# Mutating a helical minibinder against a sigma-70 region 4 protein

The target was an RNA polymerase sigma-70 region 4 domain-containing protein from Paenibacillus, possibly just one domain of it.

Target sequence: MLAEQLELFPRATKEDIEATRQLLDEYVACVNNVKVLEEDGIEKLDPEEKKTYDKSVYKINRLNRAVKLIVNQDIREIIKYRYIEGNGHSLTIQKYAKVMDVSTVNRKINKGIESIADSLIKW

Starting design: SEEKERRIESLQDQARALHARIQELQQKEMATSSEAEKQSYAQQQDALYDQLEPVVEELQALLAQ

Folding the sequences together gives this model.
Amino acid sequence: MLAEQLELFPRATKEDIEATRQLLDEYVACVNNVKVLEEDGIEKLDPEEKKTYDKSVYKINRLNRAVKLIVNQDIREIIKYRYIEGNGHSLTIQKYAKVMDVSTVNRKINKGIESIADSLIKW
Amino acid sequence: SEEKERRIESLQDQARALHARIQELQQKEMATSSEAEKQSYAQQQDALYDQLEPVVEELQALLAQ
Repeated sequence: MLAEQLELFPRATKEDIEATRQLLDEYVACVNNVKVLEEDGIEKLDPEEKKTYDKSVYKINRLNRAVKLIVNQDIREIIKYRYIEGNGHSLTIQKYAKVMDVSTVNRKINKGIESIADSLIKW
Repeated sequence: SEEKERRIESLQDQARALHARIQELQQKEMATSSEAEKQSYAQQQDALYDQLEPVVEELQALLAQ
């Protein structure tokens, strides 16, 4: 019942984890792009804009679902703060290093990325 | 509590089973060249994610206690 009981989806490769990190880094840009295109009117999009919009919506939806699936509350909150709210590395360390070592914050971020990659096997 | 531990194990088993079904549908989606079949597999995956979310939410609540 010990070390492996909280691991739900053990399938991500290192390549999947790195791809997931890149998607998370793009999250805020994807959200901003979707907002701009929706403000202009999605019915007015040319084919290239429609393709970009659909890709961005797809990424956002999958990332949102994977974040909801993070079991550990601390990890889930740190991931939300850093990537979903777009505060970045420095502000995340500044906020959470008050209550835990910086190495612990980084480890929780890495575990969160692993959890998301595990949930989303095969992008 | 023993009852809580049994509930956690049951929820983990449910989550693993739902995820395995999602994986299976994802493999089928990747294997077909039919756009209609791809859309159907994707819709089935979405429905299973909808079932998975409340299972994980209850697990999160139990582990936060």

The 65-residue binder lay against the target with two helices. On helix 1, Q12 and A15 met target L8, while H19, Q23 and Q26 gathered around target I121. On helix 2, D46, D50 and E53 formed salt bridges with target R65. Binder Y49, L52 and V56 covered target L69, and Q60 hydrogen-bonded to the backbone of target K68 and I70.

Every structure and outcome here was predicted, and none was measured. Each step made one binder mutation in the baseline, the highest-ranked design up to that point.

## Helix 1 and the target's two ends

In step 1, Q23K ranked far better and became the baseline. Lysine rested against target I121, as glutamine had. Farther along helix 1, R16 gained contact with target L8 and hydrogen bonds to the backbone of E7 and L8, while binder D46 lost its salt bridge to target R65. The new R16 contacts may account for the gain, though how the mutation produced them was unclear.

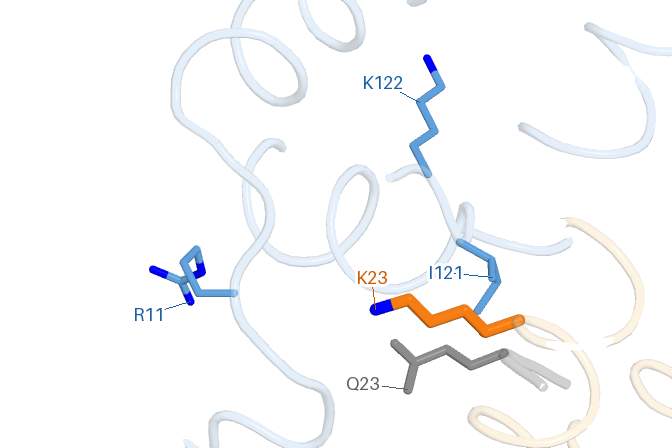
Q23K near target R11, I121 and K122, with the old side chain gray, the new one orange and target residues blue. Each close-up shows one of several predicted models, with close polar atoms joined by dashes; a bond that most other predictions lack is treated as absent in the text.

Step 2, M30K, was expected to hurt badly and was discarded. Methionine, toward the end of helix 1, had touched target W123, whereas lysine lay against target K122. Trading a nonpolar contact for a positively charged neighbor of like charge was a plausible cause.

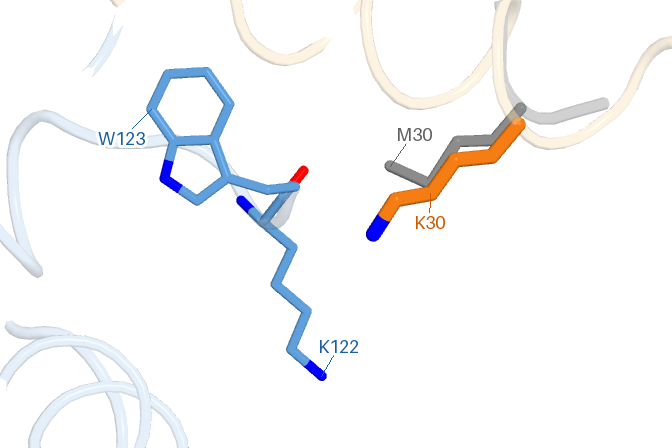
M30K beside target K122 and W123.

R16L, in step 3, ranked far worse. Arginine had bonded to the backbone of target E7 and L8, but leucine, whose side chain cannot donate hydrogen bonds, found no lasting partner. Binder Q12 also lost target L8, and binder Q45 lost its hydrogen bond to target R62. New bonds from H19 and K23 to target D118 apparently did not compensate for releasing the N-terminal loop.

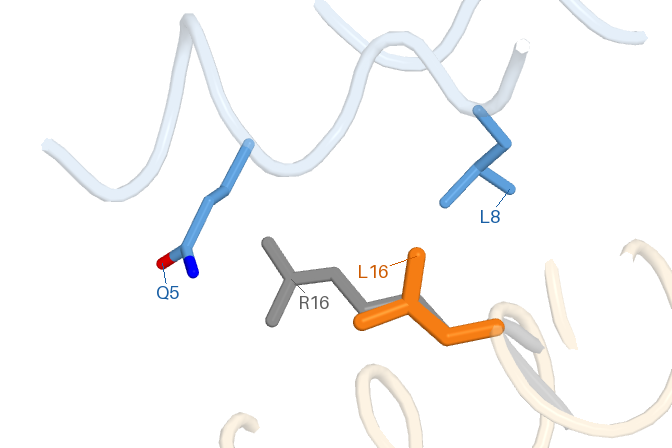
R16L near target Q5 and L8, with the old binder superposed on the new pose.

Step 4 tried K23F, which also ranked far worse. Lysine had lain against target I121, and with phenylalanine the binder could not be placed reliably. A rigid ring may have been too bulky beside the target's C-terminal residues.

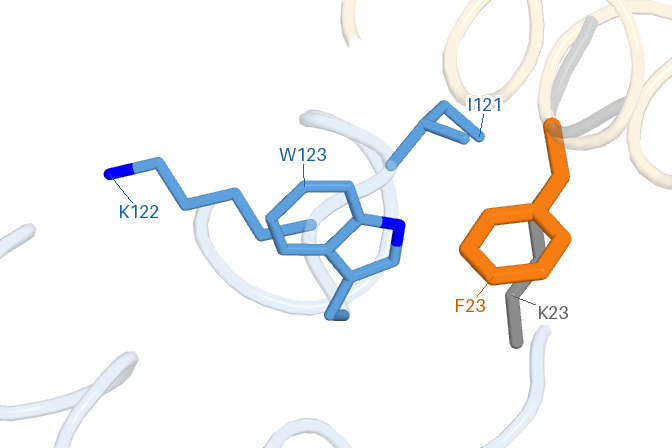
K23F superposed on the baseline pose, with target I121, K122 and W123.

## Helix 2 and the nonpolar surface

Step 5's mutation, L63Q, was expected to hurt. Leucine, near the binder's C-terminus, had only grazed target L6 and V71. Glutamine touched target V71 and N72 and hydrogen-bonded to the backbone of A3, E4 and N72, but binder A15 lost target L8. The added bonds may have drawn the target's N-terminal segment into a less favorable position.

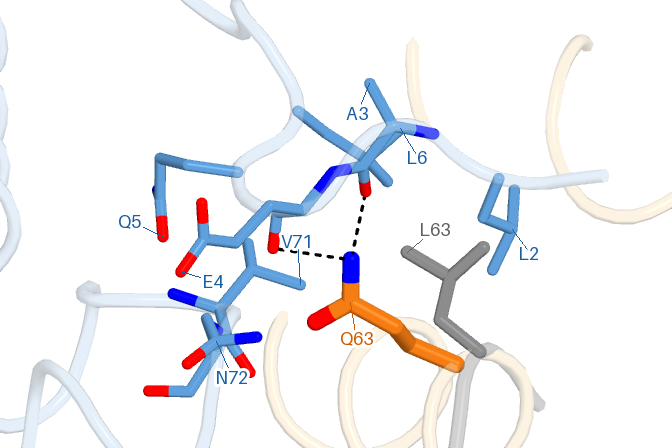
L63Q among target residues L2 to L6, V71 and N72.

With L52A, step 6 ranked far below the baseline. Leucine had spanned target F9 and L69, linking the N-terminal loop to a helix. The alanine variant had no dependable placement, probably because a methyl group left that nonpolar space unfilled.

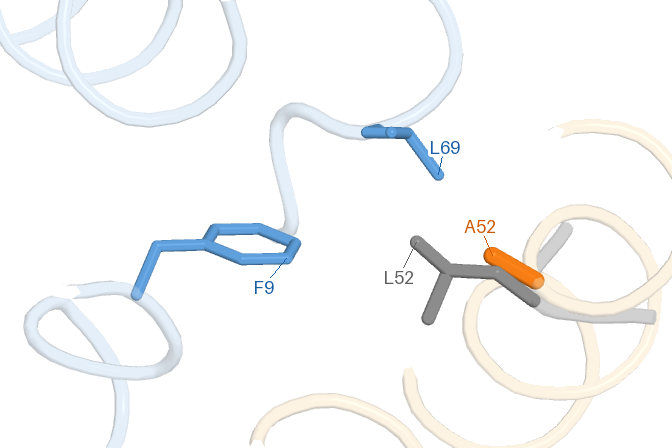
L52A with target F9 and L69.

In step 7, Y49V was expected to hurt greatly. Tyrosine had lain against target R62, R65 and L69 and hydrogen-bonded to the backbone of S119. With valine, the arrangement of the complex became uncertain. Valine is nonpolar, but it lacks both the ring's reach and its hydroxyl.

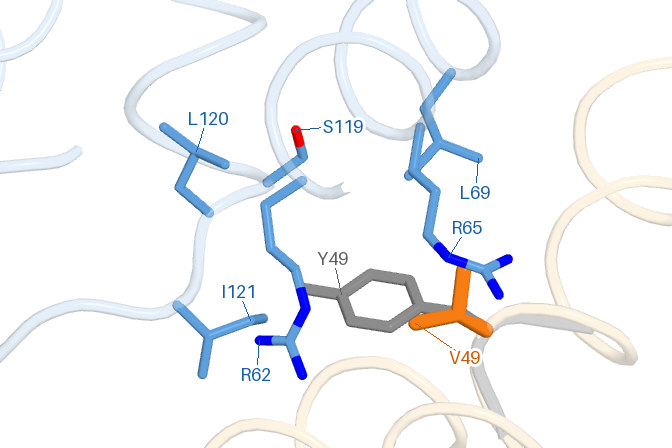
Y49V superposed on the baseline pose, with target R62, R65, L69 and S119.

## Around target L8

Step 8, A15Y, ranked far worse. Alanine had sat directly against target L8, and the tyrosine variant gave no trustworthy complex. The likely reason was crowding where helix 1 came close to the target's loop.

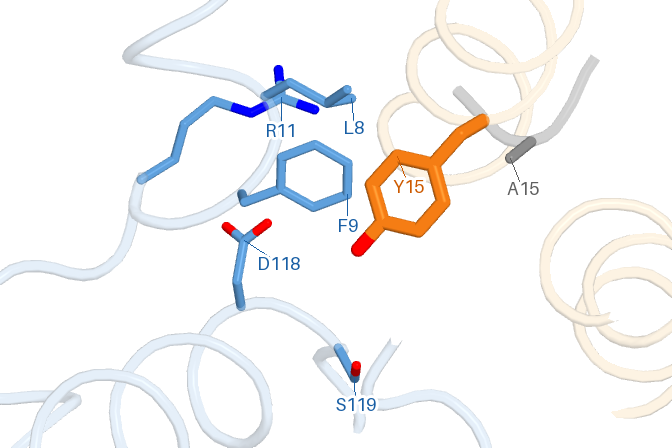
A15Y near target L8, F9, R11, D118 and S119.

Step 9, Q12K, ranked better and joined Q23K in the baseline. Glutamine had touched target L8, and lysine reached L6 as well. Its long aliphatic stem could plausibly cover both leucines while leaving the charge in solvent. Elsewhere, binder Q26 moved a backbone hydrogen bond from target I121 to L120, and binder Q45 settled against target R62.

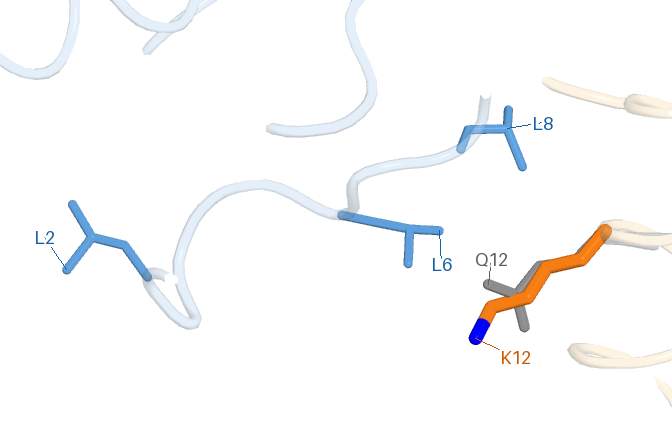
Q12K beside target L2, L6 and L8.

## The basic patch and the C-terminal edge

E53R, in step 10, was expected to hurt. Glutamate on helix 2 had formed a salt bridge with target R65. The binder now adopted a different pose, with arginine touching target K68, L69 and R76 and bonding to the K68 backbone. The lost bridge and the like charge of nearby R76 probably outweighed these contacts.

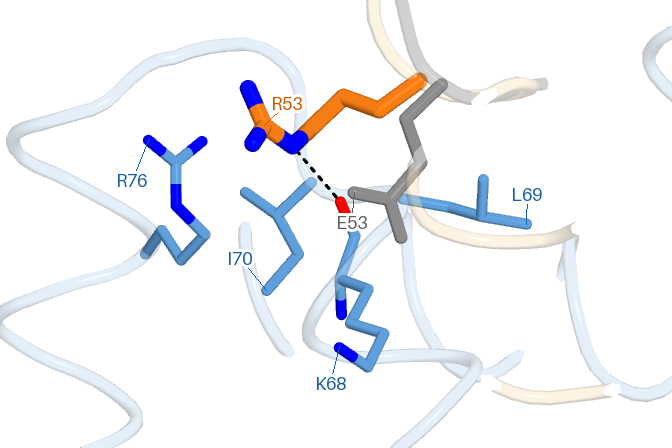
E53R near target K68, L69, I70 and R76, with the old binder superposed on the new pose.

In step 11, D46M ranked worse. In this baseline, aspartate formed salt bridges with target R62 and R65. Methionine touched both arginines but could not pair with their charges. Binder Q45 and Y49 also lost their packing against target R62, and Q26 lost its bond to target L120. The acid seemed to help organize its surroundings.

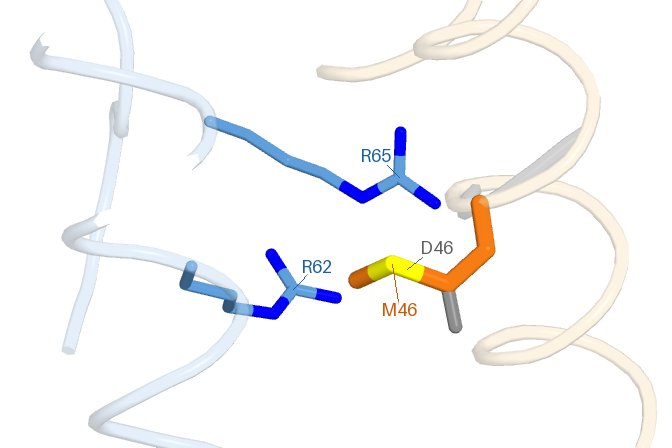
D46M with target R62 and R65.

K23V ranked about the same in step 12, so the baseline kept lysine. Valine made no persistent target contact, and neighboring binder I22 also let go of target I121. Evidently neither a positive charge nor direct contact was essential at position 23. The contacts did not explain why valine could match lysine when glutamine had trailed it.

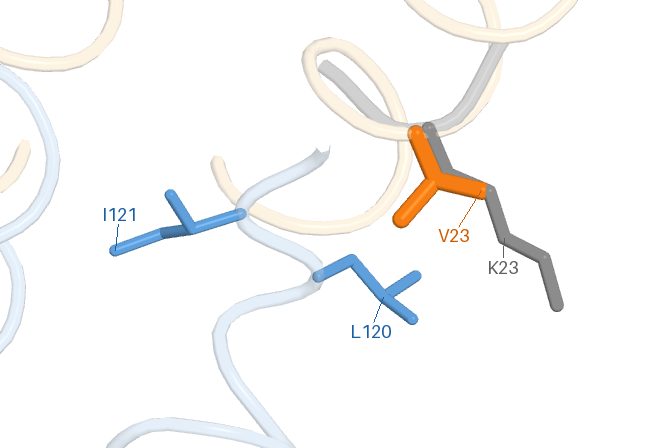
K23V near target L120 and I121.

Step 13 made Y49S, which ranked far worse. Tyrosine's contacts with target R62, R65, L69 and S119 gave way to a complex that could not be modelled with confidence. Serine kept a hydroxyl, but on a much shorter side chain. Together with valine, it suggested that this site needed a large residue.

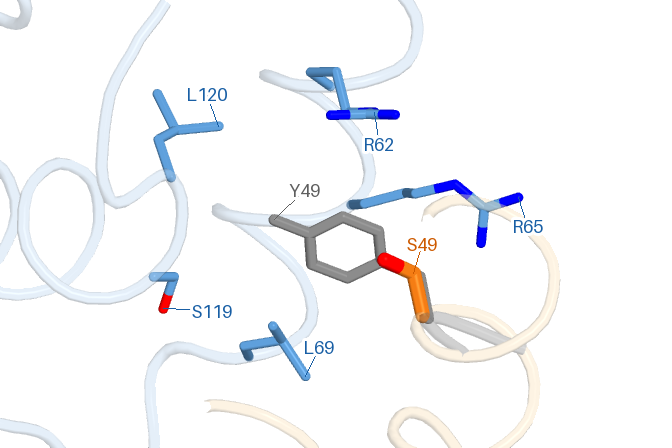
Y49S superposed on the baseline pose, with target R62, R65, L69, S119 and L120.

Step 14's E29A was expected to hurt severely. Glutamate on helix 1 had only brushed target Y58, and alanine had no stable contact. Binder Q45 lost its hold on target R62, and binder Q26 its bond to target L120. So faint a direct contact did not explain the large drop, which may have been indirect or electrostatic.

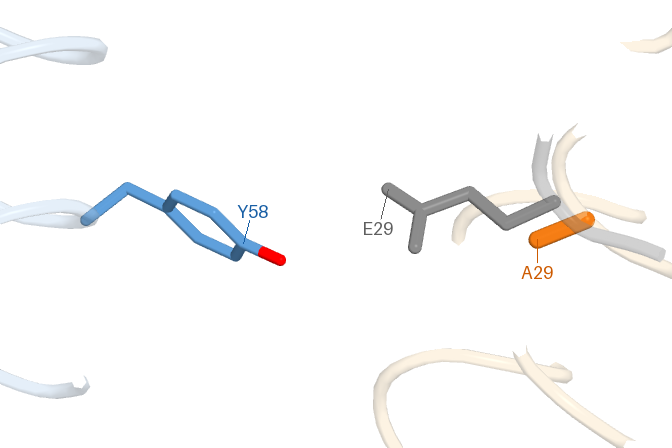
E29A near target Y58.

## Target R76, R65 and the N-terminal loop

In step 15, Q60R ranked worse. Like glutamine, arginine bonded to the backbone of target K68 and I70 and touched V71. It also pressed against target R76, bringing positive charges together, while distant binder M30 lost target K122. Repulsion seemed the likeliest cause, since the neutral amide had made the same backbone bonds.

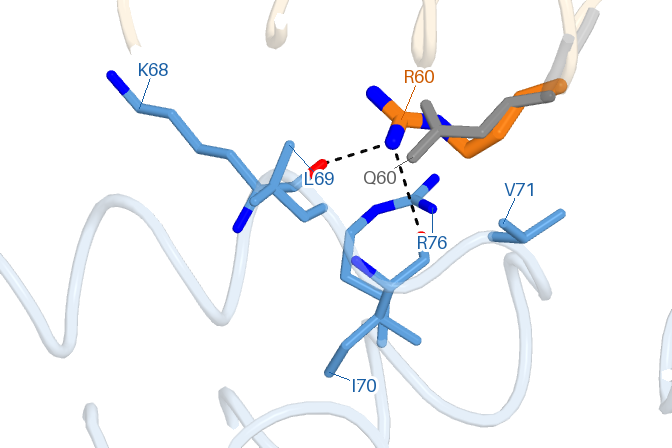
Q60R with target K68, L69, I70, V71 and R76.

D50Q was expected to hurt in step 16. Aspartate's salt bridge to target R65 disappeared, and glutamine found no regular partner. Binder Q45, D46 and Y49 all lost contacts with target R62 too, suggesting that the charge helped seat this whole stretch of helix 2.

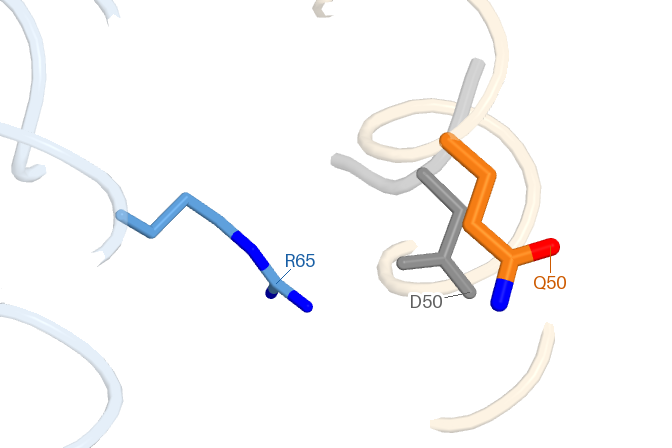
D50Q beside target R65.

Step 17, A15E, ranked far worse. Alanine had nestled against target L8 and F9, and glutamate left the binder without a convincing position. Burying a charge there would be costly, but since neutral tyrosine had also ranked far worse, limited room was the simpler shared explanation.

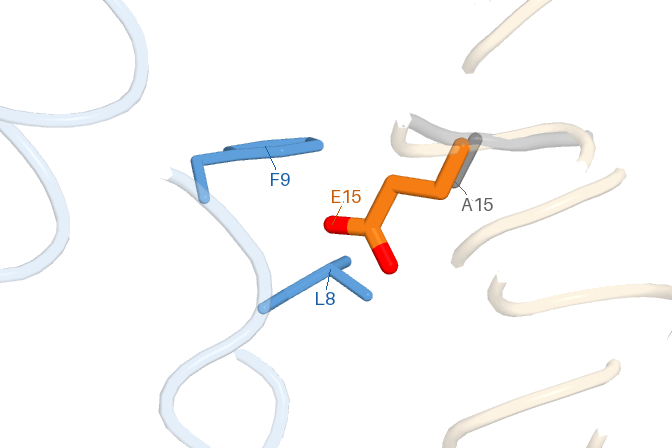
A15E superposed on the baseline pose, with target L8 and F9.

## What this target wants from a binder

The best design carried Q23K and Q12K. It ranked far better than the start, and its interface was predicted with confidence.

Final design: SEEKERRIESLKDQARALHARIKELQQKEMATSSEAEKQSYAQQQDALYDQLEPVVEELQALLAQ

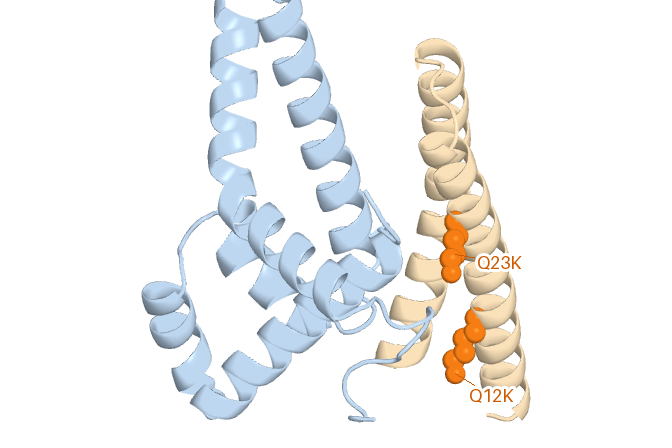
The whole final complex, with the target pale blue, the binder pale orange and the side chains that differ from the start as orange spheres.

Along the target's N-terminal loop, the predictions favored a close fit from helix 1: a small alanine at 15, arginine at 16 to hold the backbone, and lysine at 12 to cover target L6 and L8. Near the target's C-terminus, binder H19 and Q26 supplied backbone hydrogen bonds, though neither was mutated. Position 23 favored lysine or valine over glutamine or phenylalanine. Methionine was preferred to lysine at 30, and glutamate to alanine at 29, the latter for unclear reasons.

On helix 2, the predictions favored large side chains over target L69, namely tyrosine at 49 and leucine at 52. Acids at 46, 50 and 53 complemented target R62 and R65. Neutral glutamine at 60 suited the backbone of target K68 and I70, and leucine was preferred to glutamine at 63.

The changes expected to hurt most consistently were enlarging position 15, shrinking 49 or 52, removing the acids that faced the target's arginines, and placing positive charge beside target R76 or K122.